The target is a YceI family protein from the Telluria group, possibly one domain of it. The binder is a 76-residue minibinder, a small bundle of four helices. Everything below, from the poses to the verdicts on binding, comes out of computed models and not from the bench, so read each effect as a forecast.

Target sequence: MLQIDSARSLIAVTVRRGGVLARLGHDHVVAAHAISGTVWPARNRADLQFRLDELTVDKADLRKVAGLDTQPSADAIAGTRHNMLTKVLDAERFPIVSIHAERGADGQPLQVAITLHGVTRTLAIPVVLREENGVINVTGTVNLKQTDFGLTPFSVMGGAMAVQDQMALRFDISAH
Starting design: SEEIIERLKNQYEDAVEDAKDVEELKKAIAKLNKALKANGIPEKEQERVLFAVIEKLAEKGFKDAYRELLKELSHV

The starting design meets the target mainly through helices 2, 3 and 4. In helix 2, the binder's Lys26, Ile29 and Ala30 lie against the target's Met157. In helix 3, Glu43, Gln46 and Glu47 touch Val20, Glu47 also forms a salt bridge with Arg23, and Leu50, Phe51 and Ile54 cover Leu21, with Phe51 reaching Arg23 and Leu24. In helix 4, Leu73 sits among Leu24, Met157 and Met161. At the end of the chain, His75 and Val76 add hydrogen bonds. Each step edits the best design so far, called the parent.

Q: The edit is leucine 50 to histidine, in helix 3. The old leucine touches the target's Leu21. What does a partly polar ring do here?

A: The edit comes out ahead in the prediction, and His50 joins the parent. The histidine touches both Val20 and Leu21, while the binder's Glu43 lets go of Val20. A likely reason is that the flat aromatic ring can cover nonpolar side chains while its polar nitrogens tolerate water.

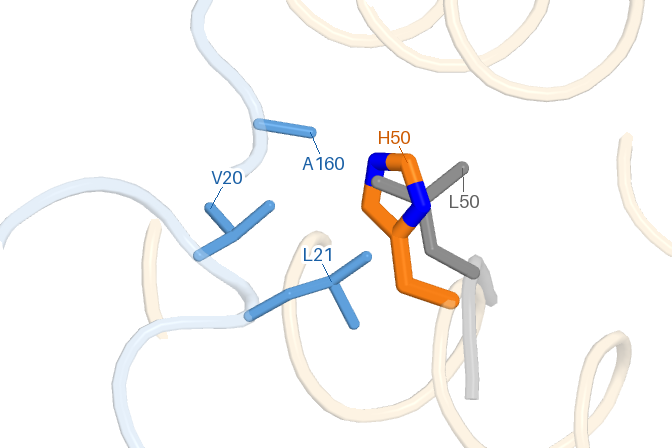
Leucine 50 to histidine, with the target's Val20, Leu21 and Ala160; in this and later close-ups the old side chain is gray, the new one orange and the target blue. Here and below, any dashes link polar atoms that lie close in one sampled model; the description keeps to bonds found in a majority of the models.

Q: Three edits arrive together: isoleucine 29 to histidine in helix 2, lysine 56 to arginine in helix 3, and leucine 73 to isoleucine in helix 4. Ile29 touches Met157, Lys56 has no steady contact with the target, and Leu73 touches Leu24, Met157 and Met161. Does the set help?

A: A predicted gain, so all three are carried forward. The contacts, however, hardly move: His29 still meets Met157, Arg56 still meets nothing steadily, and Ile73 keeps all three of its partners. They do not explain the gain, and no single edit can claim it.

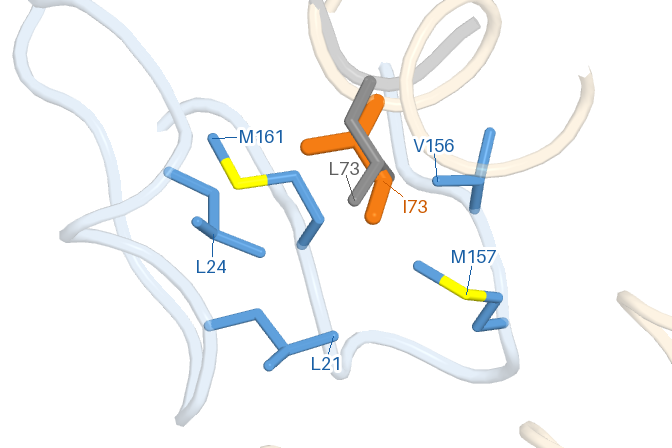
Leucine 73 to isoleucine, with the target's Leu21, Leu24, Val156, Met157 and Met161.

Q: Now phenylalanine 51 to methionine, in helix 3. The phenylalanine spans the target's Leu21, Arg23 and Leu24. Can another large nonpolar side chain take over?

A: By the model, this design is much less likely to bind, and the parent keeps Phe51. The edited binder finds no clear placement, so there are no new contacts to read. Methionine is nonpolar too, but its long, flexible chain may be harder to hold still against this patch.

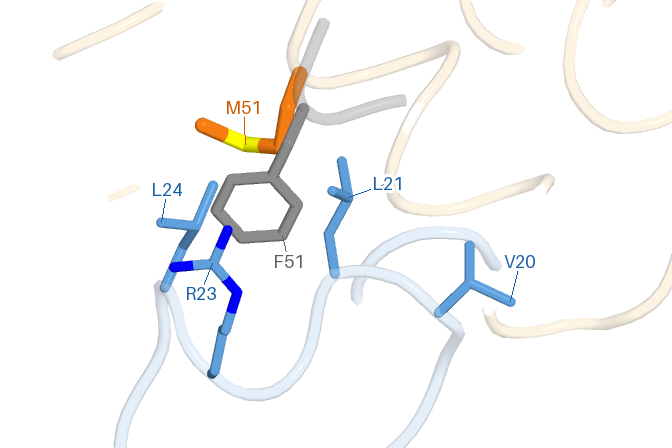
Phenylalanine 51 to methionine, with the target's Val20, Leu21, Arg23 and Leu24.

Q: The edit is alanine 30 to leucine, in the middle of helix 2. The small alanine touches the target's Met157. Is there something to gain from a bigger side chain?

A: The change is predicted to be helpful, and Leu30 enters the parent. It still meets Met157, and the binder's His29 now reaches Leu21 and Ala160 as well. There is a price: Asn33 loses its hydrogen bond to the backbone of Gly158 and its contact with Ala160, and Glu47 leaves Val20. The extra nonpolar surface beside Met157 probably outweighs this.

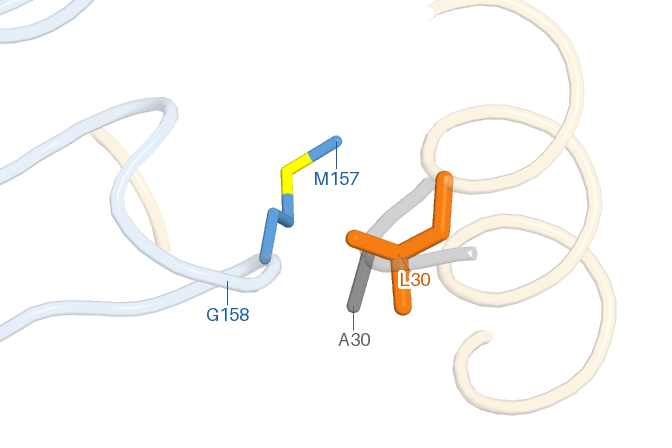
Alanine 30 to leucine, with the target's Met157 and Gly158.

Q: Three edits again: lysine 26 to glutamine in helix 2, and lysine 71 to histidine and serine 74 to isoleucine in helix 4. Lys26 touches Met157, Lys71 only grazes Asp75, and Ser74 lightly brushes Leu24, Ala76 and Thr80. How does the set fare?

A: It falls far behind in the prediction, and the parent is unchanged. The model offers no trustworthy pose for it. Weakening the positive charge near the target's Asp75 may contribute, but the three edits cannot be separated.

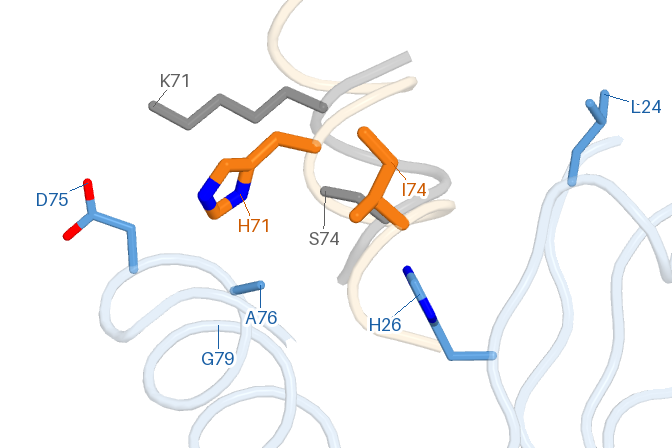
Serine 74 to isoleucine and lysine 71 to histidine, with the target's Leu24, His26, Asp75, Ala76 and Gly79.

Q: Next come leucine 30 to phenylalanine, phenylalanine 51 to asparagine, and valine 76 to isoleucine. Leu30 touches Met157, and Phe51 covers Leu21, Arg23 and Leu24. Val76, the last residue, makes a backbone hydrogen bond to His28 and touches Phe154, Val156, Met161 and Ala162. What follows?

A: A large predicted loss, and the parent stays as it is. Again, no reliable interface emerges. Polar asparagine in place of phenylalanine, facing two leucines, is a plausible culprit, though the other two edits are not cleared.

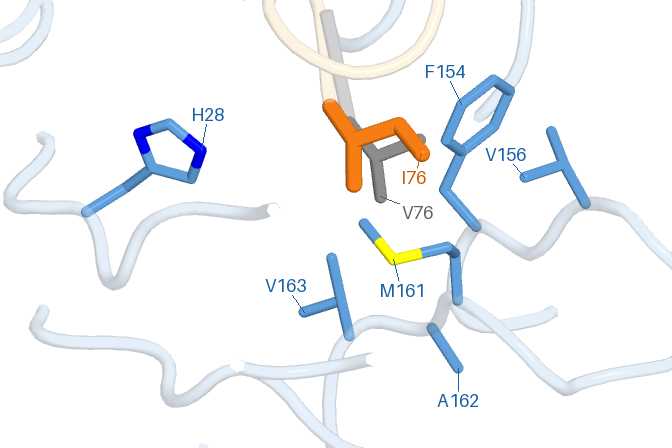
Valine 76 to isoleucine, with the target's His28, Phe154, Val156, Met161, Ala162 and Val163.

Q: A single edit: lysine 26 to leucine, in helix 2. The lysine rests along the target's Met157. Should a nonpolar side chain suit that neighbor better?

A: In this parent it is expected to hurt badly, so Lys26 stays. The model cannot place the edited binder with confidence. Leucine and methionine are both nonpolar, so the simple match of chemistry does not account for the result, and the contacts offer no other explanation.

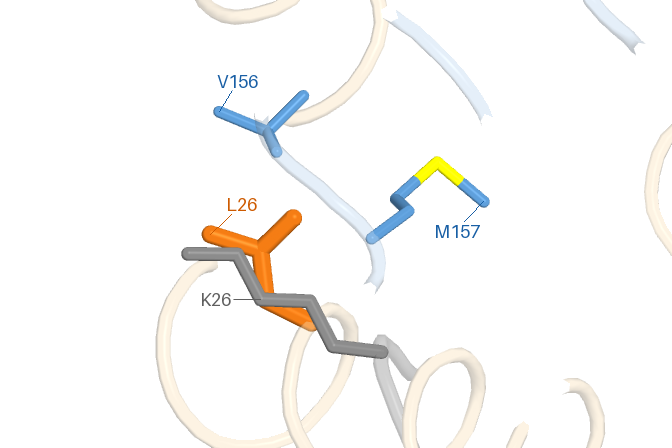
Lysine 26 to leucine, with the target's Val156 and Met157.

Q: Leucine 25 to valine, also in helix 2. Leu25 has no steady contact with the target. Can such a position matter?

A: By the model it matters a great deal: the edit is predicted to be strongly harmful, and the parent keeps Leu25. Val25 touches nothing on the target either, yet its neighbors shift. Leu30 gains Gly158, Asn33 hydrogen-bonds to the Gly158 backbone, and Glu47 meets Val20, while His29 loses Leu21 and Ala160 and Leu69 loses Met157. Perhaps the smaller side chain changes how the binder itself is held together.

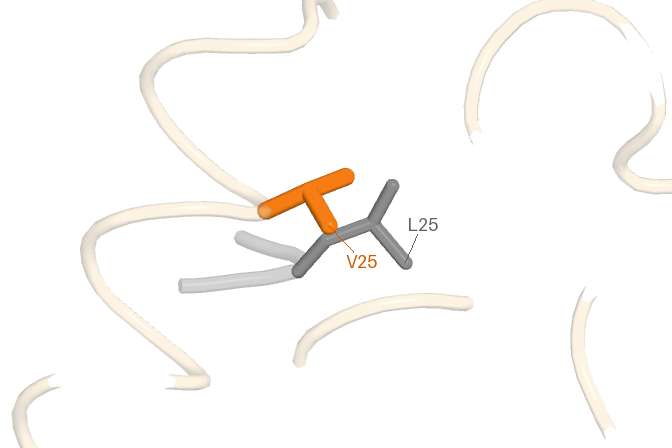
Leucine 25 to valine, with no target residue close enough to be drawn.

Q: Three histidines change at once: histidine 29 to tyrosine, histidine 50 to proline, and histidine 75 to methionine. His29 touches Leu21, Met157 and Ala160, and His50 touches Val20 and Leu21. His75 hydrogen-bonds to Asp75, touches Gly79, and makes backbone hydrogen bonds to Thr80 and Asn83. What does the model say?

A: The design comes out far behind in the prediction, and all three histidines remain in the parent. No firm pose is found. Proline disrupts helices, and position 50 lies within helix 3, so that edit is a reasonable suspect; the set does not isolate it.

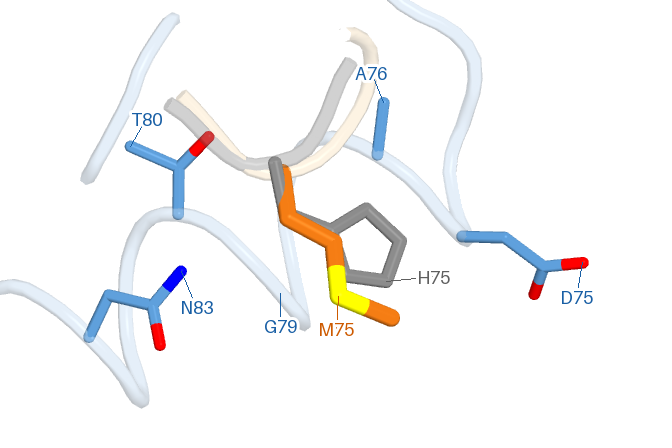
Histidine 75 to methionine, with the target's Asp75, Ala76, Gly79, Thr80 and Asn83.

Q: Four edits: lysine 26 to methionine, glutamine 46 to alanine, glutamate 47 to glutamine, and glutamate 72 to glutamine. Lys26 touches Met157, Gln46 just reaches Val20, Glu47 holds a salt bridge with Arg23, and Glu72 skims Val156. Does the interface survive?

A: It is much less likely to bind, by the model, and none of the four is kept. The contacts cannot be traced in a dependable pose. Neutral glutamine cannot form a salt bridge with the target's Arg23, which may be part of the cost, but the blame is shared among four edits.

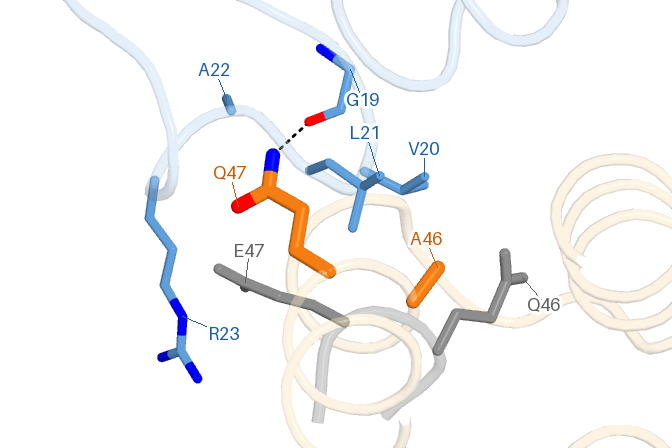
Glutamate 47 to glutamine and glutamine 46 to alanine, with the target's Gly19, Val20, Leu21, Ala22 and Arg23.

Q: Glutamate 47 to aspartate, phenylalanine 51 to tyrosine, and glutamate 72 to histidine. Glu47 pairs with Arg23, Phe51 covers Leu21, Arg23 and Leu24, and Glu72 makes only slight contact with Val156. Are these gentler swaps tolerated?

A: They are not: a large predicted loss, with the parent untouched. The model is unsure where the edited binder sits. Aspartate keeps the negative charge but is shorter, and tyrosine adds a polar hydroxyl near leucines. Either could hurt, and the set does not tell which.

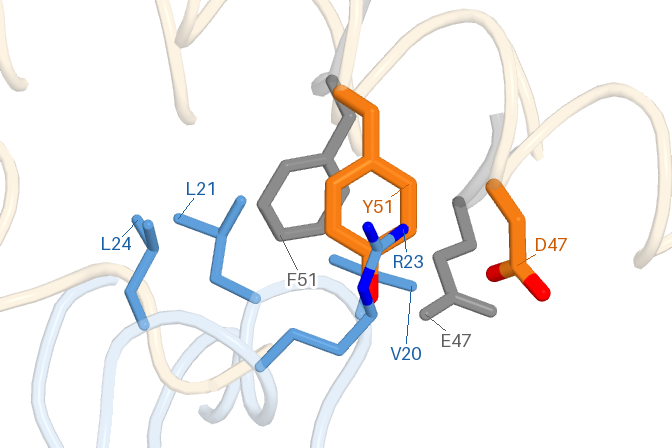
Phenylalanine 51 to tyrosine and glutamate 47 to aspartate, with the target's Val20, Leu21, Arg23 and Leu24, the variant being laid onto the earlier design's pose.

Q: Four edits: lysine 26 to leucine, alanine 28 to valine, leucine 30 to alanine, and phenylalanine 51 to leucine. Lys26 and Leu30 both touch Met157, Ala28 has no steady contact, and Phe51 covers Leu21, Arg23 and Leu24. What does this combination do?

A: It comes out ahead in the prediction, and all four edits join the parent. Leu26 and Ala30 both meet Met157, Val28 still touches nothing steadily, and Leu51 keeps Leu21 and Leu24 but drops Arg23. Asn33 regains its hydrogen bond to the Gly158 backbone and its contact with Ala160, and Glu43 returns to Val20. In exchange, His29 loses Leu21 and Ala160, and His50 loses Val20. The smaller alanine may make room for Asn33. Leucine 26 fails alone in the earlier parent, so its company seems to matter, but which partner is unknown.

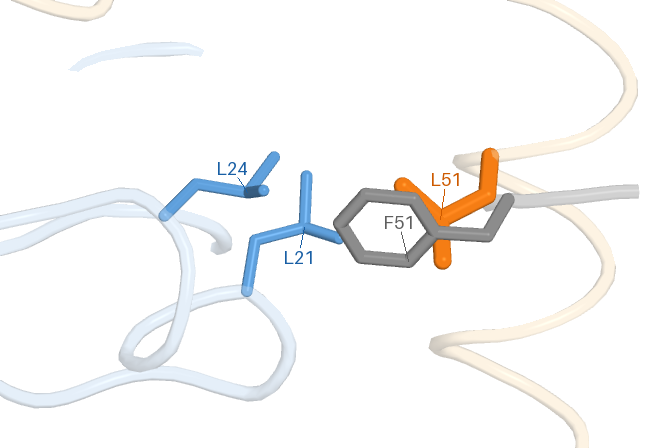
Phenylalanine 51 to leucine, with the target's Leu21 and Leu24, the old binder being laid onto the new pose.

Q: Glutamine 46 to alanine, now by itself, in helix 3. In this parent the glutamine rests against the target's Val20. What if that side chain is cut back?

A: A predicted gain, and Ala46 is carried forward. The alanine only just reaches Val20, while the binder's Leu26 picks up Val156. The likely reason is that a polar amide gains little beside nonpolar valine, so a small nonpolar side chain suits the spot better.

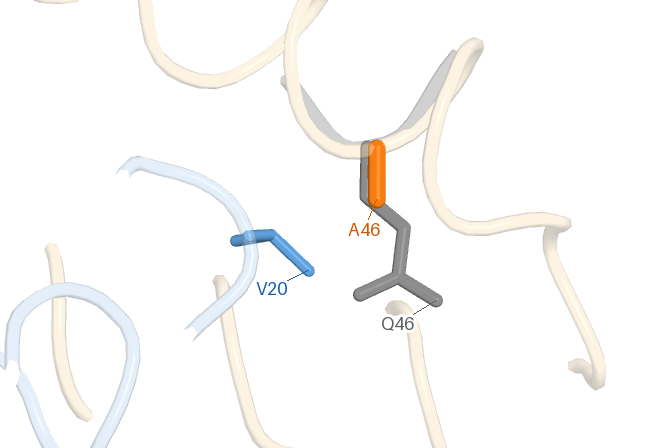
Glutamine 46 to alanine, with the target's Val20.

Q: Glutamate 43 to aspartate, near the start of helix 3. The glutamate touches Val20. Does one carbon less make a difference?

A: Hardly any: the edit is predicted to be harmless, level with the parent, which keeps Glu43. Asp43 still touches Val20, and the binder's Leu69 gains Met157. The charge is the same and the contact survives, which fits the flat result.

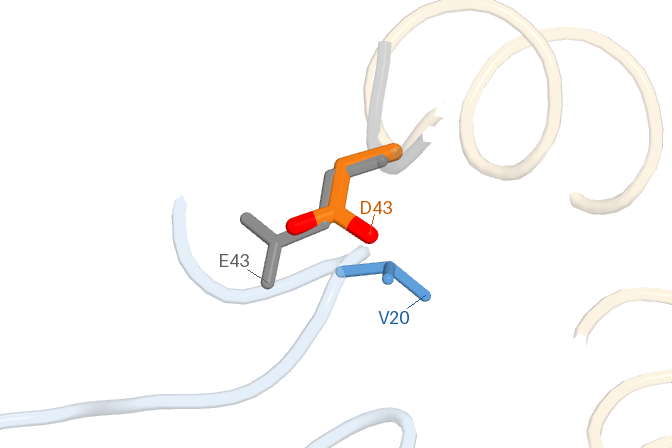
Glutamate 43 to aspartate, with the target's Val20.

Q: Glutamate 2 to arginine in helix 1, with glutamate 72 to valine and histidine 75 to glutamate in helix 4. Glu2 and Glu72 have no steady contact in this parent. His75 hydrogen-bonds to Asp75, touches Gly79, and makes backbone hydrogen bonds to Thr80 and Asn83. Where does this land?

A: About even with the parent in the prediction, so the parent stands. Arg2 touches nothing steadily, Val72 lightly meets Val156, and Leu26 loses Val156. Glu75 keeps Gly79 and both backbone hydrogen bonds but loses the one to Asp75, as might be expected when two acidic side chains face each other.

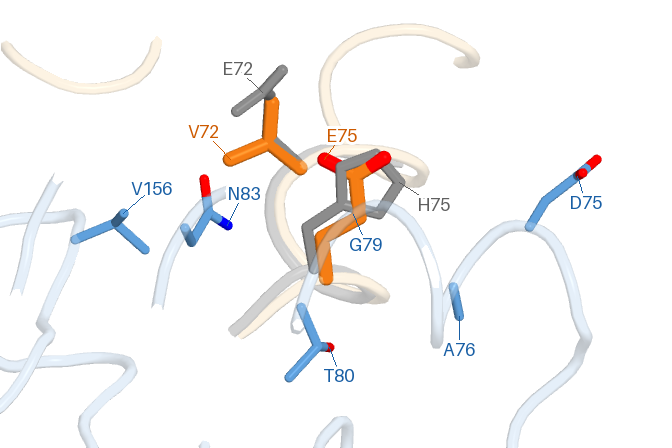
Histidine 75 to glutamate and glutamate 72 to valine, with the target's Asp75, Ala76, Gly79, Thr80, Asn83 and Val156.

Q: Valine 76 to proline, at the very end of the chain. The valine makes a backbone hydrogen bond to His28 and touches Phe154, Val156, Met161 and Ala162. Can proline stand in?

A: It is expected to hurt badly, and the parent keeps Val76. No settled pose appears. Proline is nonpolar too, but its ring stiffens the backbone and limits its hydrogen bonding, a likely problem where the backbone itself bonds to the target.

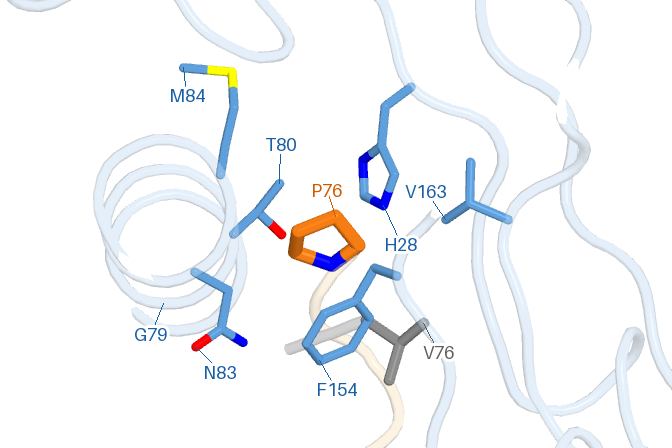
Valine 76 to proline, with the target's His28, Gly79, Thr80, Asn83, Met84, Phe154 and Val163.

The best design overall is the parent that gained alanine 46. It is predicted to be far better than the starting design, with a confident modelled interface.

Final design: SEEIIERLKNQYEDAVEDAKDVEELLKVHAKLNKALKANGIPEKEAERVHLAVIERLAEKGFKDAYRELLKEISHV

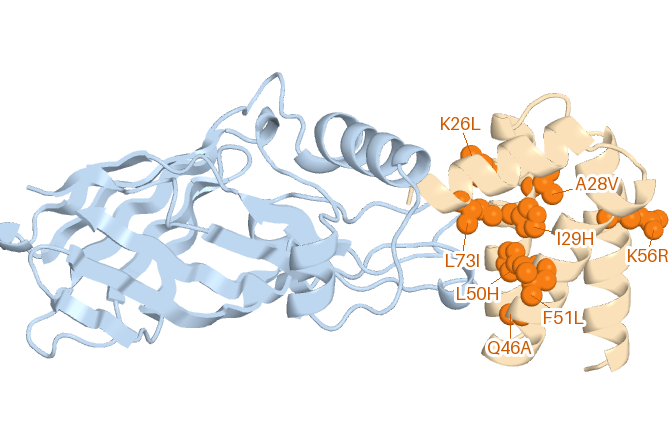
The whole final complex, with the target pale blue, the binder pale orange, and the side chains that differ from the start shown as orange spheres.

What does this target want from a binder? The predictions favor nonpolar side chains over its Leu21, Leu24, Met157 and Met161, framed by a few well-placed polar contacts. At position 51, phenylalanine and leucine both appear in favored designs. Methionine fails there alone, and asparagine and tyrosine appear only in sets that fail. At position 73, leucine and isoleucine both serve. Position 30 accepts alanine or leucine, depending on its surroundings, and leucine 26 pays off only alongside other changes.

Histidine is favored over leucine at position 50, and alanine over glutamine at position 46. Histidine 29 is part of a favored set, so its own share is unproven. Glutamate 47 is worth keeping opposite Arg23, since both sets that replace it lose, though neither isolates it. Position 43 takes either acid. Asparagine 33, never edited, offers a hydrogen bond to the Gly158 backbone.

At the chain's end, keep valine 76, and avoid proline there. Position 75 seems to tolerate glutamate as well as histidine, perhaps because its backbone does much of the bonding. Finally, leave leucine 25 alone: it touches nothing on the target, yet trimming it is predicted to be costly.